Tuning a nanobody against the PotA ABC transporter domain

The target was the ABC transporter domain of PotA, the spermidine/putrescine import ATP-binding protein of Pseudomonas aeruginosa: LEIRNVTRRFGDFTAVDNVSLTINTGEFFTLLGPSGCGKTTLLRMLAGFDQPDSGEIRLNGQDLAGVEPEKRPVHTVFQSYALFPHMSVAQNIAFPLKMAGVAKSEIDARVEQALKDVRLADKGGRMPTQLSGGQRQRVAIARALVNRPRLLLLDEPLSALDAKLREEMQIELINLQKDVGITFVYVTHDQGEALALSHRIAVMNQGRVEQLDAPETIYSFPRSRFVADFI

The starting binder was a 118-residue nanobody: QVQLQESGGGLVQAGGSLRLSCAASGTTYSLAYSGWYRQAPGKEREFVATIERNGDIKYADSVKGRFTISRDNAKNTVYLQMNSLKPEDTAVYYCAVVFTPDLSNIYWGQGTQVTVSS

In silico complex, binder last:
């Protein structure tokens, strides 16, 4: 994933100001920053819900300009891990394929693979009430992955959870990304999440990237006072 | 942001009727799937009725013949007409919807109370 000199303006306000980033395949990459720093605007442009005013976004060398959100190999997971309570685990994962009109034999094969990818291969017949919170999270992620996106966008996915559950879900999310191996772009304002989850962190402020480094480097060697104070 | 507003709940005598509404706002996307679920005190949330984009409708056995789901796609609104209400229909009723651009995300309403007195 390449973001090349991307700018997005809303009138006189520049939400994203000449941002360039390269995100590696299979990376857990985090956009960290305060409200209004441009992280959500950048995520929306990756998903196709907004277009850059200048610059380009490329995924595996393919320019995403003009590609509608539903045609992109990108899925966004919002803050909901709720499952349909009357559907089994397999039925919950199959749901987006069924709604898209995919043939039943292909659905069954894809659901079986998605269950393996999230380490729930023998759990397809279970109902949501038979699952732990972490297992429900894995099922919801498997549902988002069943169409095999190249990129999963996570917009503050833990922000509604209490502190105890949040810690448990962080561990599950780390393990899930390792198991699945798909590129994650994680958006948060919580430095604890960013430091715990990420391979690399882009610290954003006022539409610009202040520092891009591994968590240890961000913590130990902040490049600016803003980063030092924010961390 | 997508917001769901349920309305039409309340207190009603056994044998009475209520009509629930769920209006989706904060989006221009169309409904791919919508439904009503309910949760009585101390019980798990259960399926009541669903309607798919193609018009396919399903009901829980406990409500067949008494409840009717319908929708208004122009208003992104789904309805539940509840007739011949019984005390066992007492629950918080939740709307759930899925939109066409992202079929993996389910949006849930905050719920509306329905109380059926004997």
């Amino acid at each position: 994933l390449e973001i090349r000199n991307v700018t997005r303006r809303f009138g006189d306000f520049t939400a994203v100001d000449n941002v360039s980033l390269t995100i590696n395949t299979g990376e857990f990459f985090t956009l960290l920053g305060p409200s209004g720093c441009g992280k959500t605007t950048l995520l929306r442009m990756l998903a196709g819900f907004d277009q850059p005013d200048s610059g380009e976004i490329r995924l595996n060398g393919q320019d995403l300009a003009g590609v509608e959100p539903e045609k992109r190999p990108v899925h966004t997971v919002f803050q909901s891990y709720a499952l349909f309570p009357h559907m089994s685990v397999a039925q919950n994962i199959a749901f987006p394929l069924k709604m898209a009109g995919v043939a039943k034999s292909e659905i069954d094969a894809r659901v079986e693979q998605a269950l393996k990818d999230v380490r729930l291969a023998d759990k397809g017949g279970r109902m949501p009430t038979q699952l732990s919170g972490g297992q429900r999270q894995r099922v919801a992620i498997a549902r988002a992955l069943v169409n095999r996106p190249r990129l999963l966008l996570l917009d503050e996915p833990l922000s509604a959870l209490d502190a105890k559950l949040r810690e448990e879900m962080q561990i599950e999310l780390i393990n899930l990304q390792k198991d699945v191996g798909i590129t994650f772009v994680y958006v948060t304002h919580d430095q604890g999440e960013a430091l715990a989850l990420s391979h690399r962190i882009a610290v954003m402020n006022q539409g610009r990237v202040e520092q891009l480094d591994a968590p240890e480097t961000i913590y130990s060697f902040p490049r600016s006072r803003f980063v030092a104070d924010f961390i | 942001q997508v917001q769901l507003q349920e309305s039409g709940g309340g207190l009603v005598q056994a044998g009475g009727s209520l009509r629930l509404s769920c209006a989706a706002s904060g989006t221009t996307y169309s409904l791919a799937y919508s439904g009503w679920y309910r949760q009585a005190p101390g019980k798990e949330r259960e399926f009541v009725a669903t309607i798919e984009r193609n018009g396919d409708i399903k009901y829980a056995d406990s409500v067949k013949g008494r409840f009717t789901i319908s929708r208004d796609n122009a208003k992104n609104t789904v309805y539940l007409q509840m007739n011949s209400l019984k005390p066992e229909d007492t629950a918080v009723y939740y709307c759930a919807v899925v939109f066409t651009p992202d079929l993996s995300n389910i949006y849930w309403g905050q719920g509306t109370q329905v109380t059926v007195s004997s």

The site centred on a largely hydrophobic target loop, running from Phe78 to Met87, and a helix carrying Phe95, Pro96, Lys98 and Met99. The target's His75 to Val77 strand, Phe49, Arg143 and Ala144 lay around them. Residues are numbered sequentially along each chain, without an antibody numbering scheme. Every structure and binding outcome here was predicted by computer, and none was measured. Each step altered the best design so far, called the working design.

The first step put phenylalanine in place of Tyr33, in the binder's CDR1 loop. This variant's predicted affinity stayed about level with the working design. Both rings rested against the target's Phe84 and Phe95, suggesting that the tyrosine hydroxyl added little. Elsewhere, binder Ile106 lost touch with target Leu83. Tyrosine was retained.

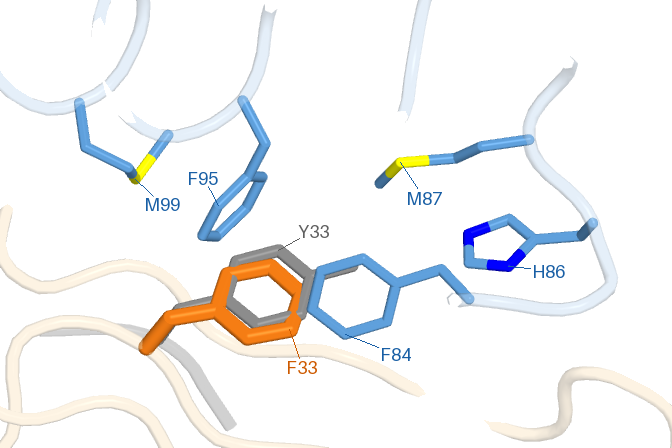
Phenylalanine (orange) in place of Tyr33 (gray), with target residues including Phe84, Phe95 and Met99 in blue. Only one of the repeated predictions is pictured each time, with dashes for its possible hydrogen bonds; a bond that most other predictions lack is treated as absent in the text.

Step two put alanine in place of Val98 and glutamate in place of Leu103, both in the binder's CDR3. The affinity prediction was a steep decline. Valine had touched target Phe95, and leucine had lain against target Pro96, Met99 and Ala100, but the variant could not be placed reliably. Shrinking one hydrophobic side chain or charging the other could have been responsible. Neither substitution was kept.

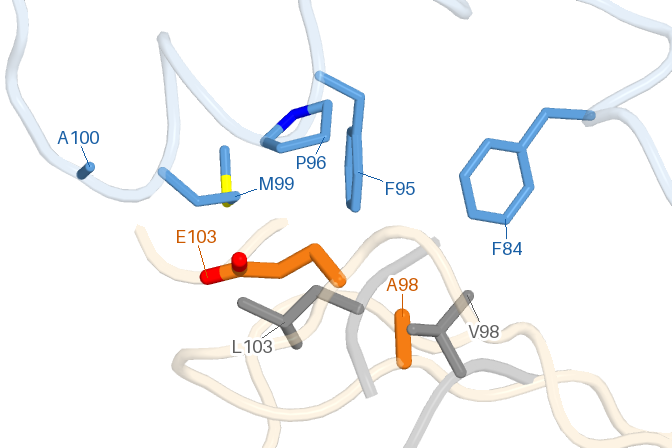
Alanine in place of Val98 and glutamate in place of Leu103, with target Phe95, Pro96, Met99 and Ala100.

With isoleucine in place of Ser104 in CDR3, predicted binding improved in step three. Like serine, isoleucine made a backbone hydrogen bond to target Arg143 and touched Ala144, but it also reached the target's His75 and Pro96. The larger, nonpolar side chain probably filled space that serine had left open. Ile104 entered the working design.

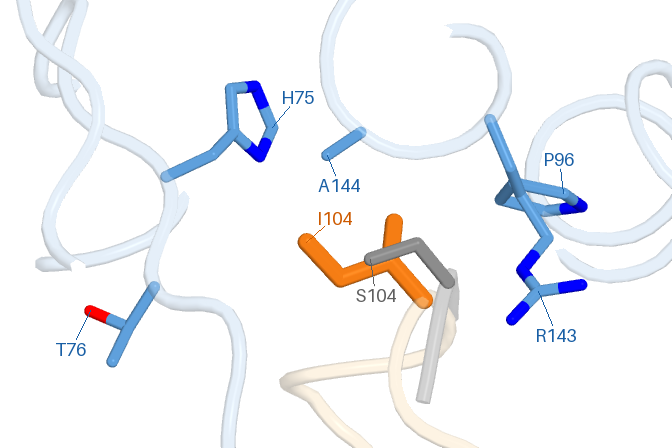
Isoleucine in place of Ser104, with target His75, Pro96, Arg143 and Ala144.

The fourth step combined leucine in place of Ala32 in CDR1 with arginine in place of Asn105 in CDR3. Modelled affinity sank far below the working design. Alanine had only grazed target Met99, whereas asparagine had hydrogen-bonded to the target backbone at Thr76 and Phe78. A long, charged arginine might not reproduce those bonds, but no dependable complex emerged, and the leucine could also have contributed. The pair was dropped.

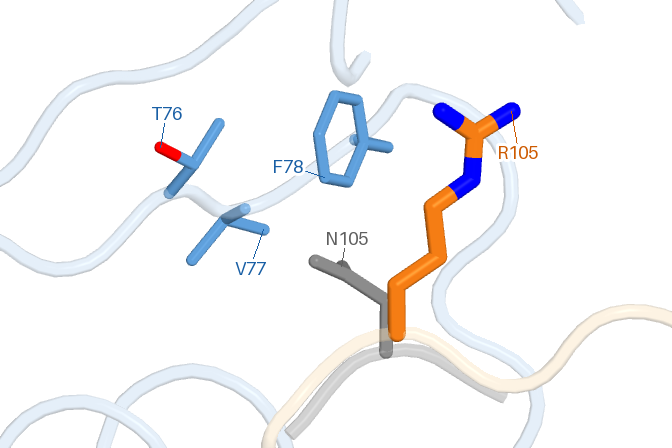
Arginine in place of Asn105, with target Thr76, Val77 and Phe78.

For step five, arginine in place of Tyr107 in CDR3, the prediction showed no real change in affinity. Tyrosine had leaned on target Phe78, while arginine found no lasting partner. Either the tyrosine contact was worth little, or a salt bridge that appeared between binder Glu52 and target Lys98 offset its loss. The working design was unchanged.

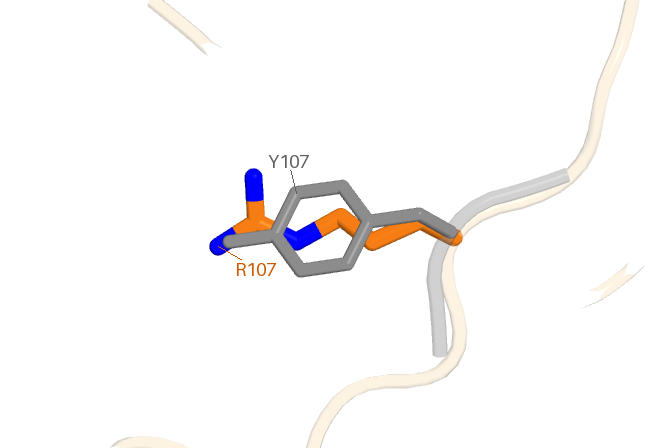
Arginine in place of Tyr107, with the earlier binder overlaid on the new pose and no target residue near enough to draw.

After step six put isoleucine in place of the binder's Asn105, computed binding deteriorated. Isoleucine touched target Phe49 but gave up the hydrogen bonds to the Thr76 and Phe78 backbone and the packing against Val77 and Phe78. Binder Tyr107 also came away from Phe78. An amide can pair with exposed backbone groups and a hydrocarbon cannot, which probably explained the loss. Asparagine stayed.

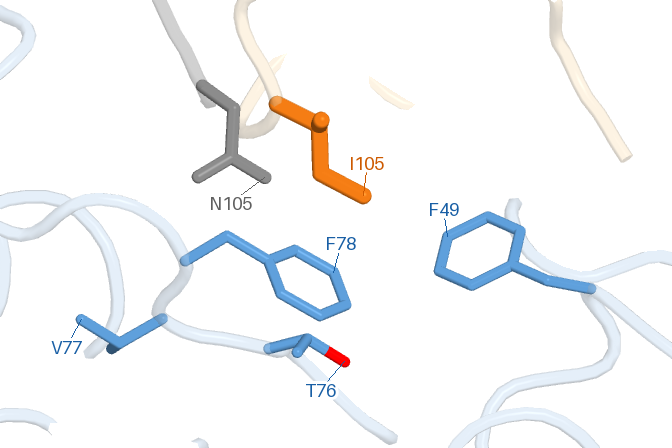
Isoleucine in place of Asn105, with target Phe49, Thr76, Val77 and Phe78.

Step seven tried leucine in place of the binder's Tyr33, and expected affinity fell below the working design. Leucine still met target Phe84 and Phe95, but the surrounding contacts shifted. Among the changes, binder Tyr37 gained a hydrogen bond to target His86, while binder Ile104 and Ile106 lost their packing against target Pro96 and Arg143, respectively. Since phenylalanine had been tolerated, a flat ring seemed to suit this aromatic patch better than a branched chain. Leucine was set aside.

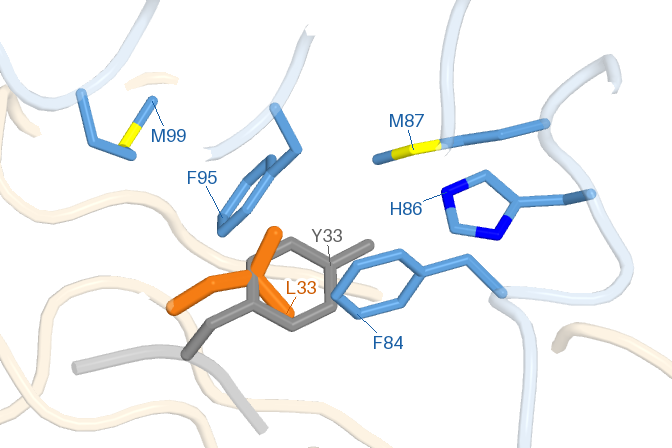
Leucine in place of Tyr33, with target Phe84, His86, Phe95 and Met99.

The eighth step, valine in place of the binder's Ile104, brought no appreciable departure in predicted affinity. Valine preserved the contacts with target His75, Pro96 and Ala144, along with the backbone hydrogen bond to Arg143. A branched hydrophobic side chain one carbon smaller was apparently enough. The working design kept isoleucine.

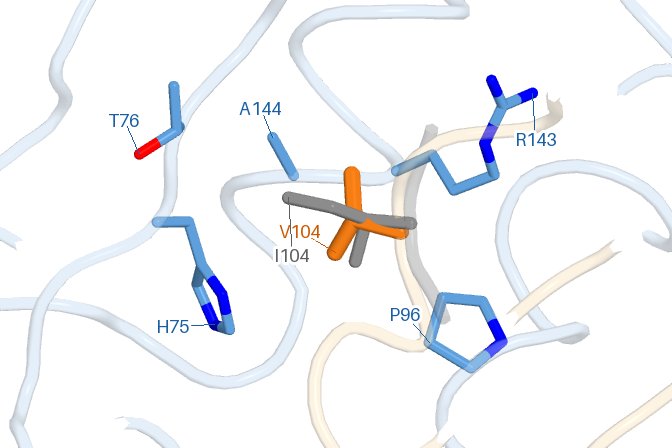
Valine in place of Ile104, with target His75, Pro96, Arg143 and Ala144.

With serine in place of the binder's Tyr33 in step nine, modelled binding deteriorated sharply. Serine still touched target Phe95 but no longer reached Phe84. A small polar group probably left uncovered much of the hydrophobic surface that the ring had buried. The substitution was discarded.

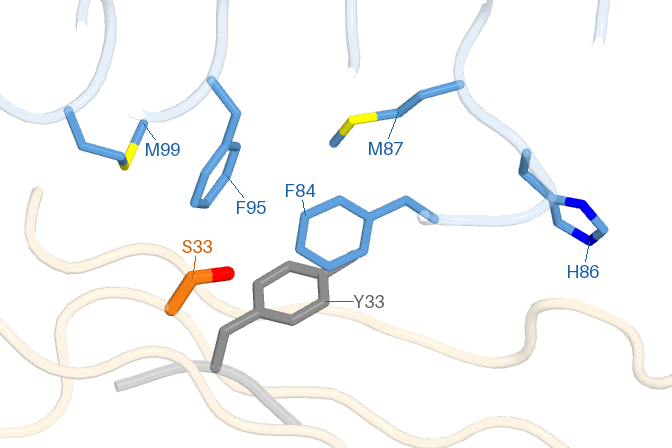
Serine in place of Tyr33, with target Phe84, Met87, Phe95 and Met99.

Step ten put valine in place of the binder's Tyr33. This variant's predicted affinity dropped far below the working design, and it was not kept. There was no trustworthy bound structure from which to read new contacts. Taken with the leucine result, the loss suggested that hydrophobicity alone was insufficient, and that spanning target Phe84 and Phe95 well took the reach and shape of a ring.

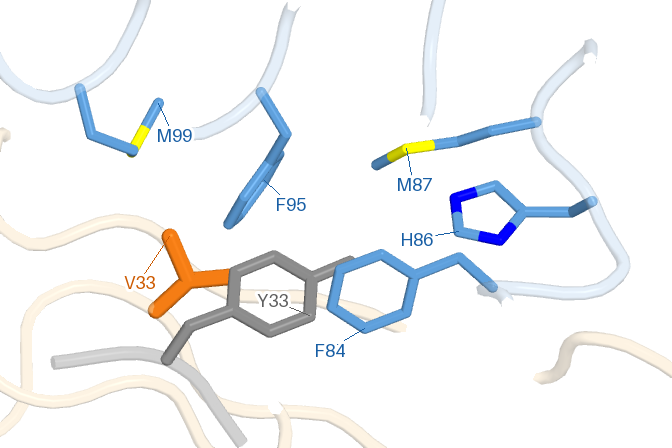
Valine in place of Tyr33, with target Phe84, Met87, Phe95 and Met99.

For step eleven, tryptophan in place of the binder's Tyr107, the affinity prediction was an improvement. Tryptophan held the contact with target Phe78 and extended to Gln79. Because arginine had matched tyrosine here, the original ring may have contributed only modestly, while the broader indole perhaps covered enough of the loop to matter. Trp107 was carried forward alongside Ile104.

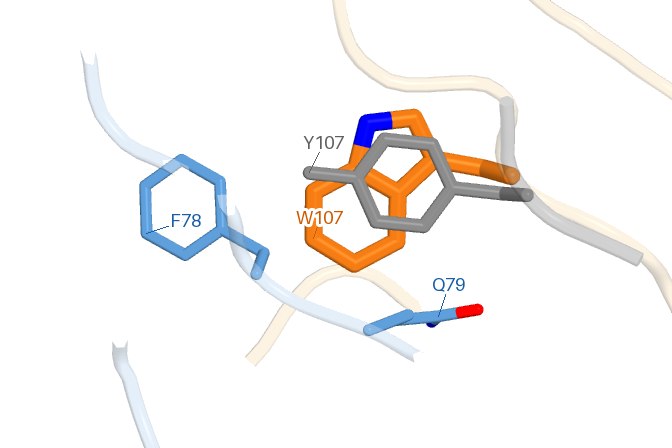
Tryptophan in place of Tyr107, with target Phe78 and Gln79.

After step twelve put isoleucine in place of the binder's Val98, predicted binding weakened greatly. Valine had touched target Phe95, and isoleucine added Phe84. Meanwhile, binder Tyr33 lost target Met99, and the contact with target Ala82 passed from binder Trp108 to Ile106. The extra carbon may have crowded a snug spot, although these shifts did not clearly explain so large a loss. Valine remained.

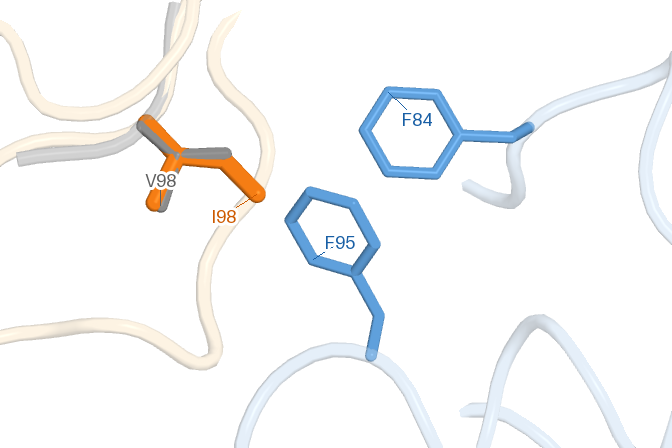
Isoleucine in place of Val98, with target Phe84 and Phe95.

Step thirteen paired serine in place of Tyr29 in CDR1 with glutamate in place of Pro101 in CDR3. Computed affinity rose above the working design. Tyrosine had rested on target Phe49, where serine made no persistent contact. Proline had touched target Glu70, whereas glutamate lay against Phe49 and Pro69, and binder Asp102 now reached Phe49 too. Removing the bulky ring, freeing the backbone from proline, or both may have let CDR3 settle onto this patch. Neither substitution was tested alone, and both were kept.

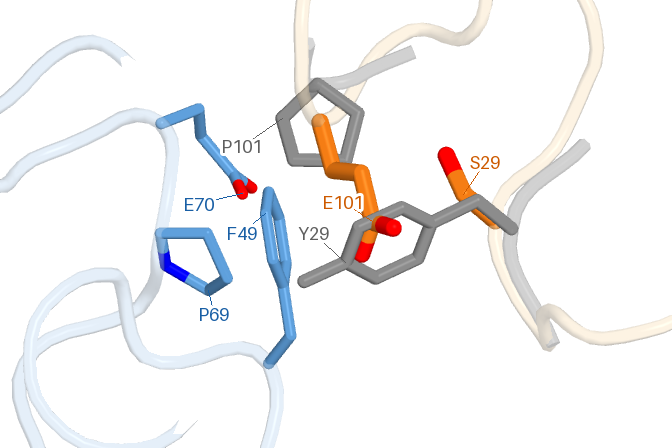
Serine in place of Tyr29 and glutamate in place of Pro101, with target Phe49, Pro69 and Glu70.

The fourteenth step changed CDR2, with aspartate in place of Glu52 and glutamate in place of Lys58. The prediction was for essentially unchanged affinity. Glu52 had formed a salt bridge with target Lys98 and touched Met99, while Lys58 had held a positive charge near that same target lysine. Neither replacement engaged the target consistently, though binder Arg53 gained a hydrogen bond to the Met99 backbone. The lost attraction may have been balanced by the new bond and the relief of repulsion. The pair was not adopted.

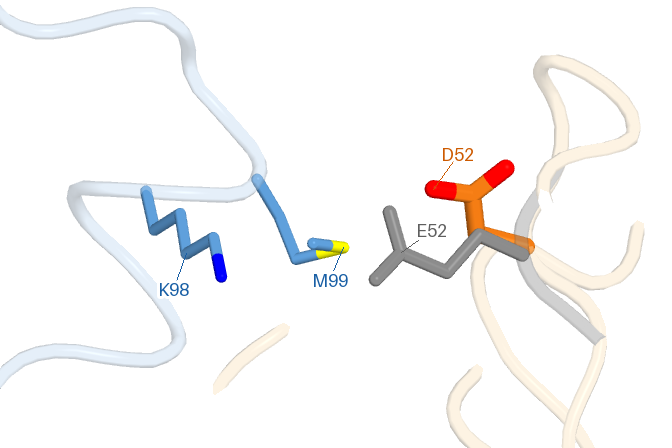
Aspartate in place of Glu52, with target Lys98 and Met99.

In step fifteen, the binder had valine in place of Tyr33 and tryptophan in place of Leu103, and its expected binding deteriorated severely. The original residues had together covered target Phe84, Phe95, Pro96, Met99 and Ala100, and the variant found no convincing position on the target. Valine alone had already caused a large predicted loss, so this step revealed little about the tryptophan. Both were dropped.

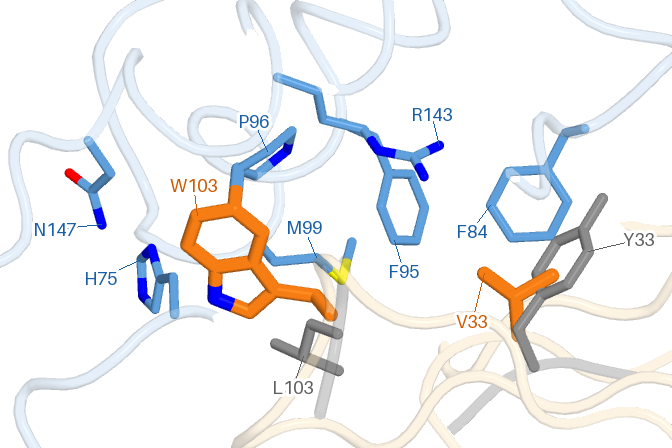
Valine in place of Tyr33 and tryptophan in place of Leu103, with target Phe84, Phe95, Pro96 and Met99.

Step sixteen gave the binder glutamate in place of Ala32 and glutamine in place of Asn105. Modelled affinity sank below the working design. Glutamine kept the packing and backbone hydrogen bond at target Phe78 but missed the bond to Thr76, perhaps because its amide sat one carbon farther out. Glutamate pressed against target Met99, which alanine had only brushed, and binder Glu52 lost both Met99 and its salt bridge to Lys98. Either substitution could have carried the cost, and neither was retained.

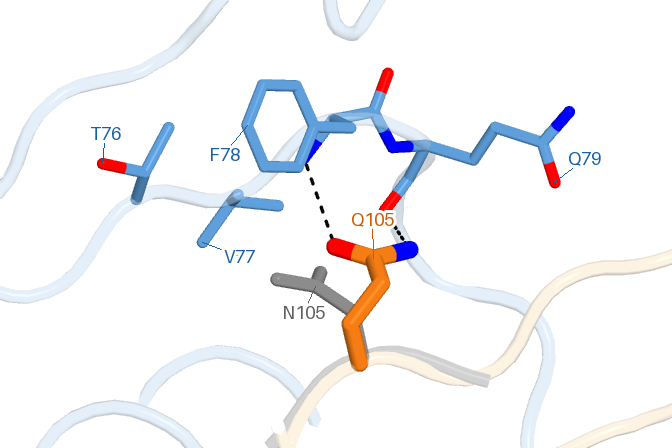
Glutamine in place of Asn105, with target Thr76, Val77, Phe78 and Gln79.

For step seventeen, aspartate in place of Ile104 and leucine in place of Asn105 in CDR3, the prediction was a large decline in affinity. Aspartate hydrogen-bonded to target His75, but it lost the backbone bond to Arg143 and brought a charge against nonpolar Pro96 and Ala144. Leucine touched target Phe78 without asparagine's hydrogen bonds. Reversing the nonpolar and polar character of these neighbours probably mismatched both, though their effects could not be separated. The pair was rejected.

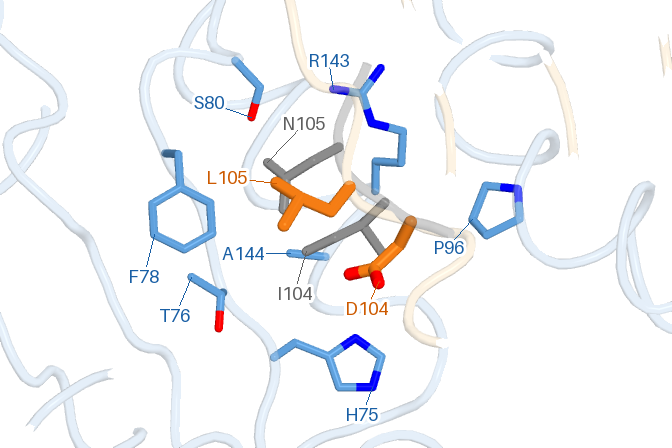
Aspartate in place of Ile104 and leucine in place of Asn105, with target His75, Thr76, Phe78, Pro96 and Arg143.

The best design overall came from step thirteen and carried Ser29, Glu101, Ile104 and Trp107. It was predicted to bind far better than the starting nanobody, with moderate confidence in the modelled interface.

Its sequence was: QVQLQESGGGLVQAGGSLRLSCAASGTTSSLAYSGWYRQAPGKEREFVATIERNGDIKYADSVKGRFTISRDNAKNTVYLQMNSLKPEDTAVYYCAVVFTEDLINIWWGQGTQVTVSS

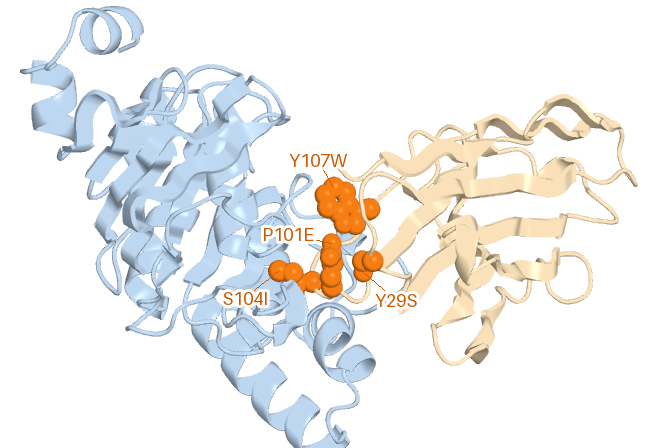
The final complex, with the target in pale blue, the binder in pale orange and the side chains that differ from the start as orange spheres.

Against this target, the predictions favored an aromatic ring at binder position 33, lying across target Phe84 and Phe95, with valine beside it at binder position 98. Further along CDR3, they favored isoleucine or valine at 104 against target His75, Pro96 and Ala144, asparagine at 105 to bond with the target backbone at Thr76 and Phe78, and tryptophan at 107 against Phe78. Binder Ser29 and Glu101 were favored as a pair. Binder Leu103 covered the target helix from Pro96 to Ala100, though it was never varied alone, and the CDR2 charges showed no clear preference in the pairing tried.

The predictions argued against small or aliphatic residues at binder position 33, extra bulk at 98, and replacing the asparagine at 105. Negative charge at 103 or 104 also looked unfavorable, but only on the evidence of paired substitutions. Overall, they favored closely sized nonpolar side chains on the target's hydrophobic surface and a short amide where its backbone lay exposed.